Designing a minibinder against a BPL/LPL catalytic domain-containing protein

The target is a BPL/LPL catalytic domain-containing protein from Flavobacteriales.

Target sequence: MRHYKLIKLNATKSTNDKVKMLIKSKKISPGDIVWADYQYKGRGRYKNTWNSSKGKNLLISVYREFKGLNFKQSNYINFVISLSVIKTIEQYISDDNFIKWPNDILSGQKKISGILIENNIKGKELRNSIIGIGINVNQTRFRNIPNATSIKLISNNEIEIEQVLKKLIKNIDEHINILIVKDFDQIMNLYNSKLYGRDSCRFLINNEIFQGKVINVNPSGSINVEINGWGIKEYESNRIKILL

Starting binder sequence: MTYIYPDPNDPETRHENYMGELSQLRHAGIEEYGLDLSAGQISALTDLFEDFLRAGNTLEESKAFVRETMERIAA

Computed backbone of the complex, before any changes:
Amino acid sequence: MRHYKLIKLNATKSTNDKVKMLIKSKKISPGDIVWADYQYKGRGRYKNTWNSSKGKNLLISVYREFKGLNFKQSNYINFVISLSVIKTIEQYISDDNFIKWPNDILSGQKKISGILIENNIKGKELRNSIIGIGINVNQTRFRNIPNATSIKLISNNEIEIEQVLKKLIKNIDEHINILIVKDFDQIMNLYNSKLYGRDSCRFLINNEIFQGKVINVNPSGSINVEINGWGIKEYESNRIKILL
Amino acid sequence: MTYIYPDPNDPETRHENYMGELSQLRHAGIEEYGLDLSAGQISALTDLFEDFLRAGNTLEESKAFVRETMERIAA
Repeated sequence: MRHYKLIKLNATKSTNDKVKMLIKSKKISPGDIVWADYQYKGRGRYKNTWNSSKGKNLLISVYREFKGLNFKQSNYINFVISLSVIKTIEQYISDDNFIKWPNDILSGQKKISGILIENNIKGKELRNSIIGIGINVNQTRFRNIPNATSIKLISNNEIEIEQVLKKLIKNIDEHINILIVKDFDQIMNLYNSKLYGRDSCRFLINNEIFQGKVINVNPSGSINVEINGWGIKEYESNRIKILL
Repeated sequence: MTYIYPDPNDPETRHENYMGELSQLRHAGIEEYGLDLSAGQISALTDLFEDFLRAGNTLEESKAFVRETMERIAA
């Protein structure tokens, strides 16, 4: 563990974009964190957006380097970060917490956190990662976002956002240590045990809705699902959506 | 862990803080007035806000003018 800097902002475009700018200007080092009260152009996966009420939620990006990982192992970063986030939420909400593949955390069947990891790969080597994390902490009103919730809504307590941040950082360090010692089987077993939809769920595939269940996520990042009438199928994240 | 708070007078920090204020004002307008702003209307409000700031108006004056414009659109 090193002396990490935490760069605290009132507002920024997105914390991931701020990290990118700080890398270019050499004002950030591996391990440092950008923490913002507000993102005015927050990003999700596949050109989706992340919207948050100012000062109500935890919005961070963690800048990391991972020596000894190639590009095919980069999905383990998402797996350990997902485990870190769900463990953080479990410290406030005792049950009904799941990982919704590929990058959402659910509590009470509603989105409570989202993860956006942007990897820099050179010559099949992972150089660095920008790990964006949003956790809904104290926001209670989600206009036009019907499947969102927060720690405050479920626990009925206003939570100090910095307390959540400190727990999250500790959990990230702990789970990254599993990755550093390359216990990939432990990572996959833990991650798959937390998946949403293992009993039953619906899928959106090619604009059609199917019934089935999640079987597991592969180290490649793809998902195996059982679709009623079709058997077991494998999908990349841009080809299937798990419906709430 | 060492906390770093950027200089509030740094131009990039000021710009980001101003853009944050505009974004919050726009969302409040949607919630308070029930506005369904088009992409063109959002772009025009953004340009208006930035033009007011560039002309030397205060942040609060610029926000008030954008709010008045949204209220007029809602009427």

All structures and effects on binding described here are computed predictions, not measurements.

What does E12M, in the binder's first helix, do to the starting design?

Prediction: The modelled interface is essentially unchanged. Glutamate rests against the target's M21 and methionine does the same, so this contact does not seem to need a charge. The starting design remains the current lead.

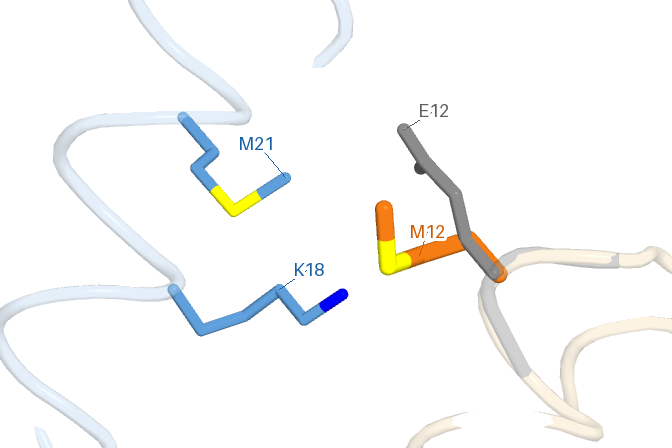
E12M near the target's K18 and M21, with the old side chain gray, the new one orange and target residues blue. Each close-up shows one of several predicted models, with close polar atoms joined by dashes; the text counts only contacts that most of the models share.

How does E16R, a turn along the same helix, fare?

Prediction: Predicted binding is sharply reduced, and the binder cannot be placed reliably. The original glutamate forms a salt bridge with the target's K18, hydrogen-bonds to its T12 and lies against its T12 and Y40. Arginine brings a positive charge toward that lysine, a likely source of repulsion.

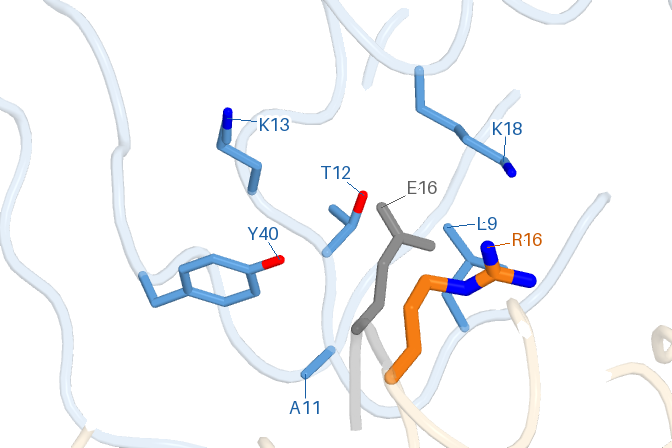
E16R with the target's T12, K13, K18 and Y40.

What about E16D?

Prediction: This candidate performs about as well as the current lead in silico. Aspartate is shorter but still acidic, and keeps the salt bridge to the target's K18. It still touches the target's T12 and Y40, with its hydrogen bond now going to Y40. The lead keeps E16.

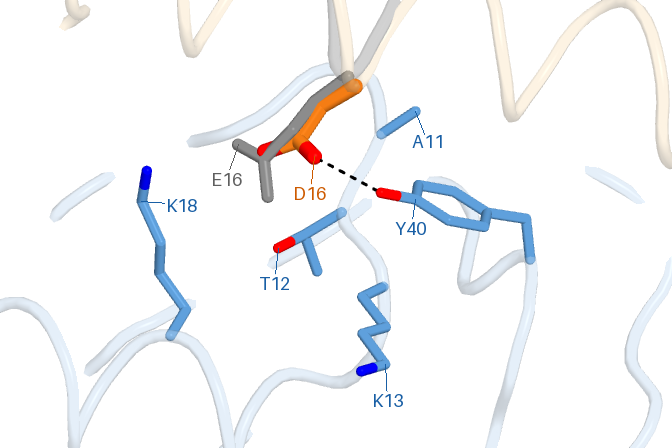
E16D beside the target's T12, K18 and Y40.

What happens when M19L and E31M, both in the first helix, are made together?

Prediction: The modelled interaction gets weaker. Binder position 19 still meets the target's Y40, and position 31 its R143, but the binder's E16 loses touch with Y40. Leucine's branching might disturb that shared surface, or removing an acid near an arginine might cost some attraction. The two effects cannot be separated.

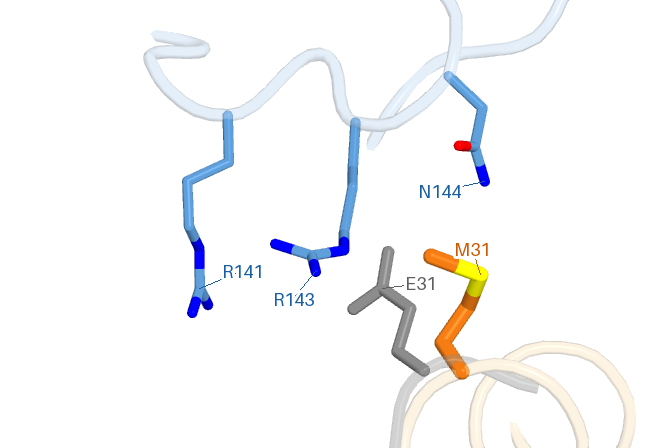
E31M near the target's R141, R143 and N144.

How does the design respond to E16Y?

Prediction: The modelled interface deteriorates badly, leaving no dependable binding position. Tyrosine can form hydrogen bonds, but it is bulky and has no negative charge to offer the target's K18.

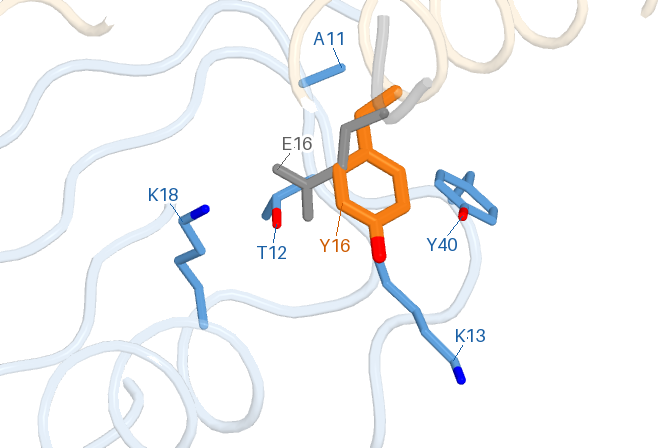
E16Y with the target's T12, K18 and Y40.

What is the effect of E16L?

Prediction: It underperforms by a wide margin in silico, and the binder's placement is uncertain. Leucine is near glutamate in size but can supply neither the salt bridge nor the hydrogen bond, suggesting that filling the space is not enough.

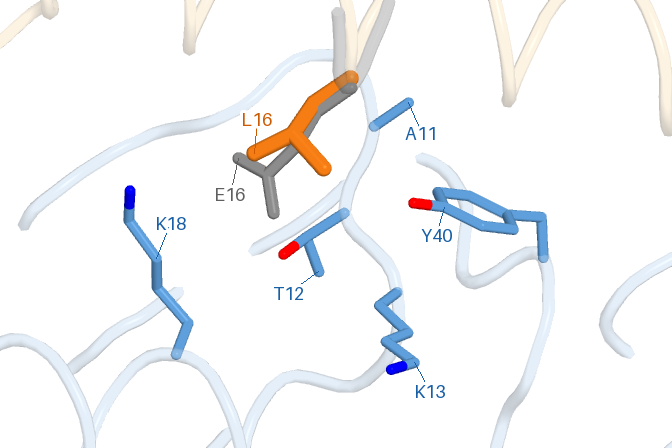
E16L alongside the target's T12, K18 and Y40.

And E16W?

Prediction: The modelled interaction is much weaker, again without a trustworthy arrangement of the two chains. A large, uncharged ring system is probably a poor match for the polar site between the target's T12 and K18.

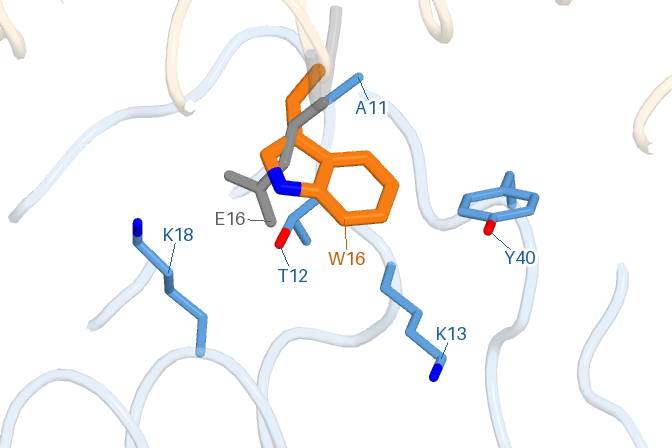
E16W among the target's T12, K13, K18 and Y40.

What does N17S do at the neighbouring binder position?

Prediction: Predicted binding is reduced. Asparagine grazes the target's loop residues N10 and A11, while the shorter serine brushes only A11. Contacts this faint do not readily explain the drop.

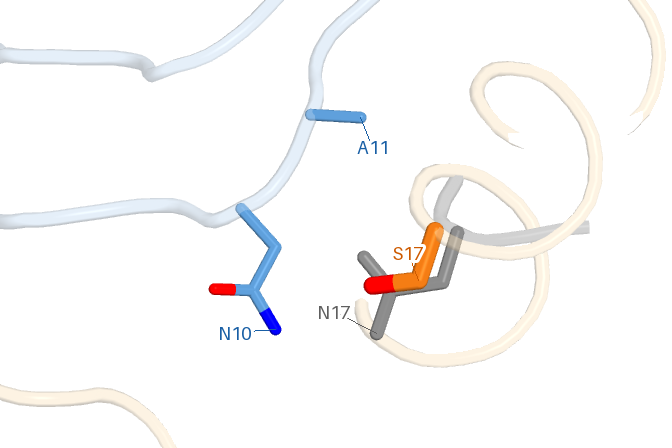
N17S next to the target's N10 and A11.

How does Q24H, farther along the first helix, compare?

Prediction: The modelled interface deteriorates. Histidine meets the target's Y38 and K54, just as glutamine does. Elsewhere, the binder's I30 picks up the target's R143, while the binder's P6 loses the target's I7. The rigid ring may nudge the binder out of position, though the cause is unclear.

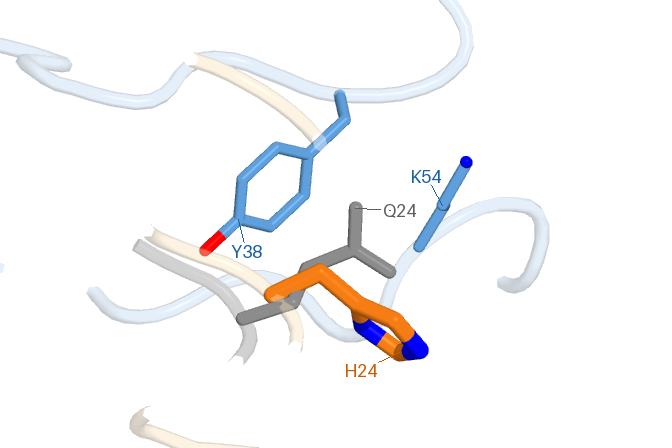
Q24H with the target's Y38 and K54.

What comes of combining E12R and E16Q?

Prediction: The pair underperforms in silico, and its docking is unreliable. Glutamine keeps the shape of the binder's E16 without the charge that pairs with the target's K18, while R12 adds a positive charge nearby. This fits a need for an acid at position 16, but neither change can be blamed individually.

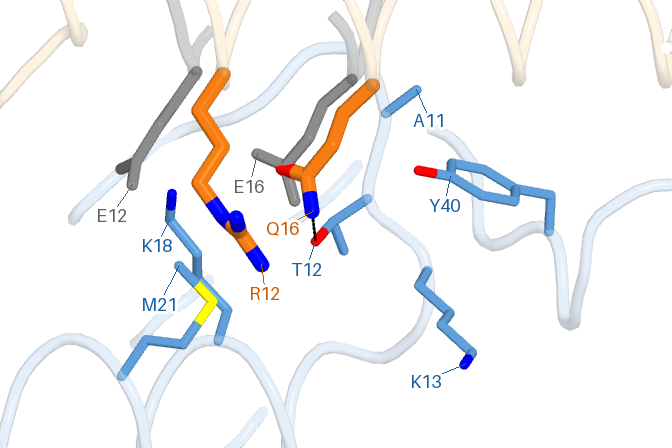
E12R and E16Q near the target's T12, K18, M21 and Y40.

What about D7S, in the loop after the binder's strand?

Prediction: The modelled interface improves. Neither aspartate nor serine holds a lasting contact with the target, so direct contacts do not explain the gain. An effect on the loop's shape is one possibility. D7S is carried forward into the current lead.

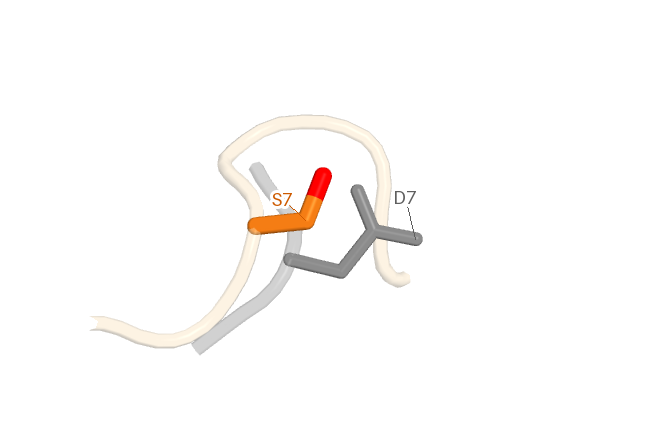
D7S, with no target residue close enough to be drawn.

How does E16Y behave with S7 in place?

Prediction: Predicted binding is greatly reduced, and no reliable pose emerges. In the current lead, the binder's E16 keeps its earlier partners and also hydrogen-bonds to the backbone of the target's K13. As before, tyrosine seems unable to stand in for the carboxylate.

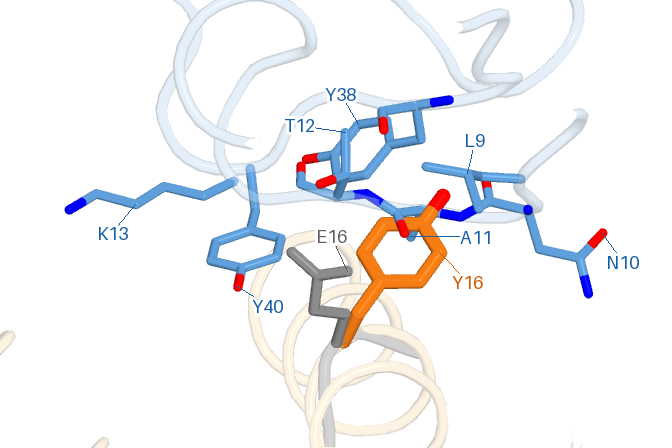
E16Y laid onto the earlier design's pose, with the target's T12, K13, Y38 and Y40.

What happens with M1P, at the binder's N-terminus, together with E12I?

Prediction: This candidate outperforms the current lead in silico. Methionine touches the target's Y4, L6 and I169, whereas proline reaches only Y4, and the binder's Y3 loses the target's W35. Binder position 12 trades the salt bridge it makes to the target's K18 in the S7 design for a nonpolar contact with its M21. That hydrophobic match may offset the losses, but neither change is tested alone. Both are carried forward.

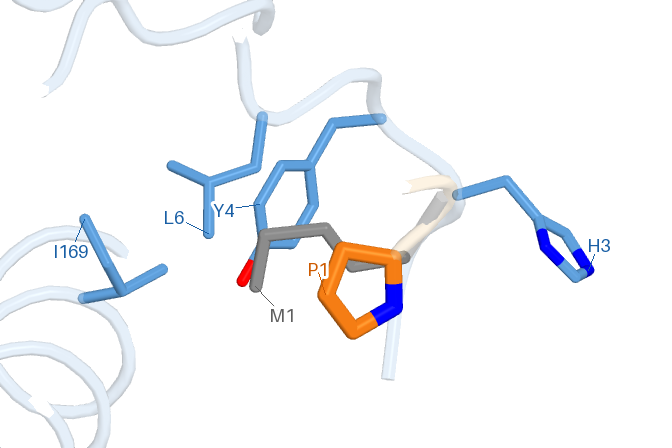
M1P beside the target's H3, Y4, L6 and I169.

How do Y3E, in the binder's strand, and N17G fare as a pair?

Prediction: The modelled interaction gets far weaker, and the binder has no convincing placement. Its Y3 normally lies against the target's L6 and E162 and hydrogen-bonds to E162, so glutamate would remove the ring and set acid against acid. Glycine gives up light contact with the target's N10 and A11 and could loosen the helix. Either change, or both, may be responsible.

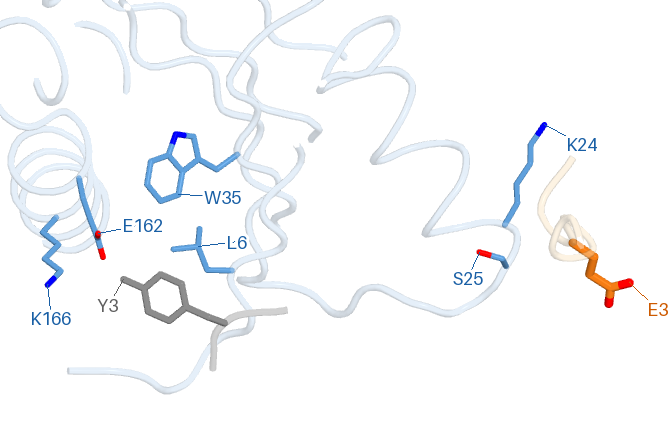
Y3E laid onto the earlier design's pose, with the target's L6, W35, E162 and K166.

What does P1I do at the N-terminus?

Prediction: Predicted binding is greatly improved. Isoleucine keeps the contact with the target's Y4 and adds its L6, plausibly because a branched hydrocarbon covers this nonpolar strand surface well.

Distant contacts shift too. The binder's L35 gains a backbone hydrogen bond to the target's R143, and in the second helix S43 hydrogen-bonds to the target's K41 while T46 leans against it. The binder's S23 loses its hydrogen bond to the target's Y38 and its contact with Y40. The gain may therefore partly reflect a reseating of the binder. This candidate becomes the current lead.

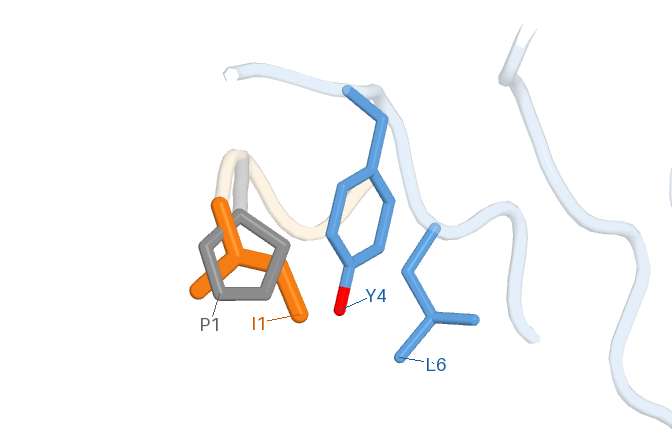
P1I with the target's Y4 and L6.

What is the effect of S23I, in the first helix?

Prediction: The modelled interface deteriorates sharply. Serine touches the target's Y38, and isoleucine reaches both Y38 and Y40. The binder's E50 also gains the target's Y40, and I12 forms a backbone hydrogen bond with its K18. However, the binder's I12, Q24 and L35 lose their links to the target's M21, K54 and R143, respectively. The extra bulk seems to push the binder into a poorer fit.

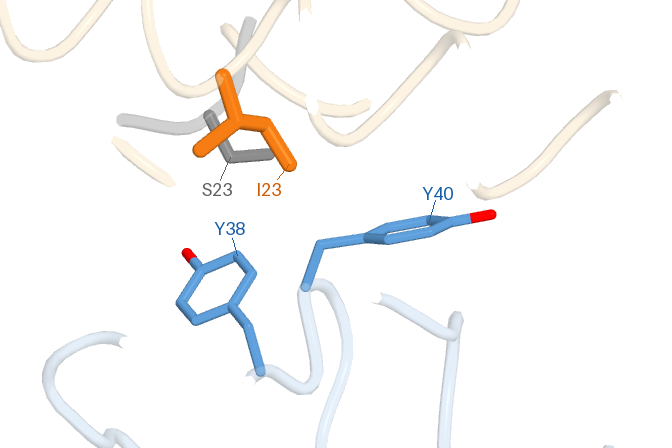
S23I beside the target's Y38 and Y40.

How does A39S, in the second helix, compare?

Prediction: It underperforms heavily in silico. Alanine just skims the target's T49, and serine has no persistent partner. The binder's S23 regains the target's Y38 hydrogen bond and Y40 contact, and its E31 meets the target's R143. Meanwhile the binder's I12 loses the target's M21, and the hydrogen bonds from L35 and S43 to the target's R143 and K41 disappear. The binder appears to shift, though the faint local contact does not explain why.

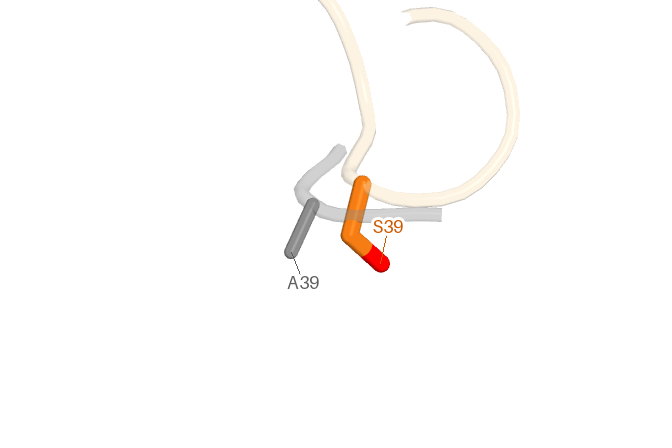
A39S, with the old binder laid onto the new pose and no target residue close enough to be drawn.

The best design overall is the P1I candidate, which differs from the start by M1I, D7S and E12I. It far outperforms the starting design in silico, and its interface is predicted with confidence.

Final binder sequence: ITYIYPSPNDPITRHENYMGELSQLRHAGIEEYGLDLSAGQISALTDLFEDFLRAGNTLEESKAFVRETMERIAA

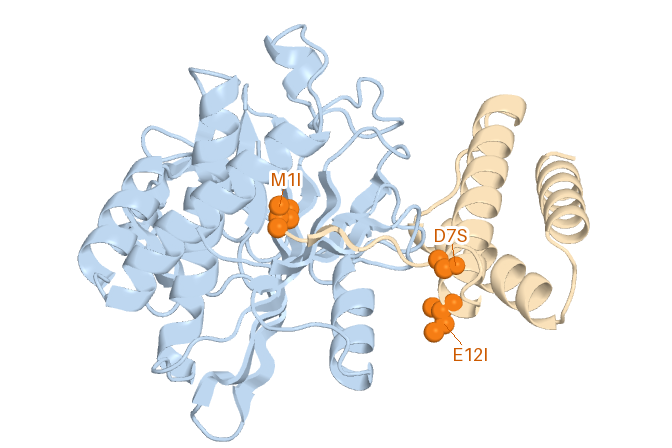
The final complex, with the target pale blue, the binder pale orange and side chains that differ from the start shown as orange spheres.

For this target, the predictions favor a binder strand that pairs with the target's N-terminal strand, with backbone hydrogen bonds from the binder's T2 and I4 to the target's Y4, L6 and K8. Isoleucine at binder position 1 covers the target's Y4 and L6, and tyrosine at position 3 offers a ring to its L6 and a hydroxyl to its E162. Serine is preferred to aspartate in the loop at position 7.

In the first helix, the clearest preference is an acid at position 16, glutamate or aspartate, facing the target's K18. Position 12 accepts a nonpolar side chain against the target's M21. The binder's M19, a small residue at 23 and glutamine at 24 meet the target's Y40, Y38 and K54, respectively. Farther along, the best model has the binder's L35 bonded to the target's R143, and its S43, T46 and D47 gathered around the target's K41, with D47 forming a salt bridge, although these positions are never varied.

The predictions argue against basic, aromatic or aliphatic residues at binder position 16, isoleucine's bulk at 23, histidine at 24 and serine at 17 or 39. Y3E and M19L also warrant caution, though each is tested only alongside another change.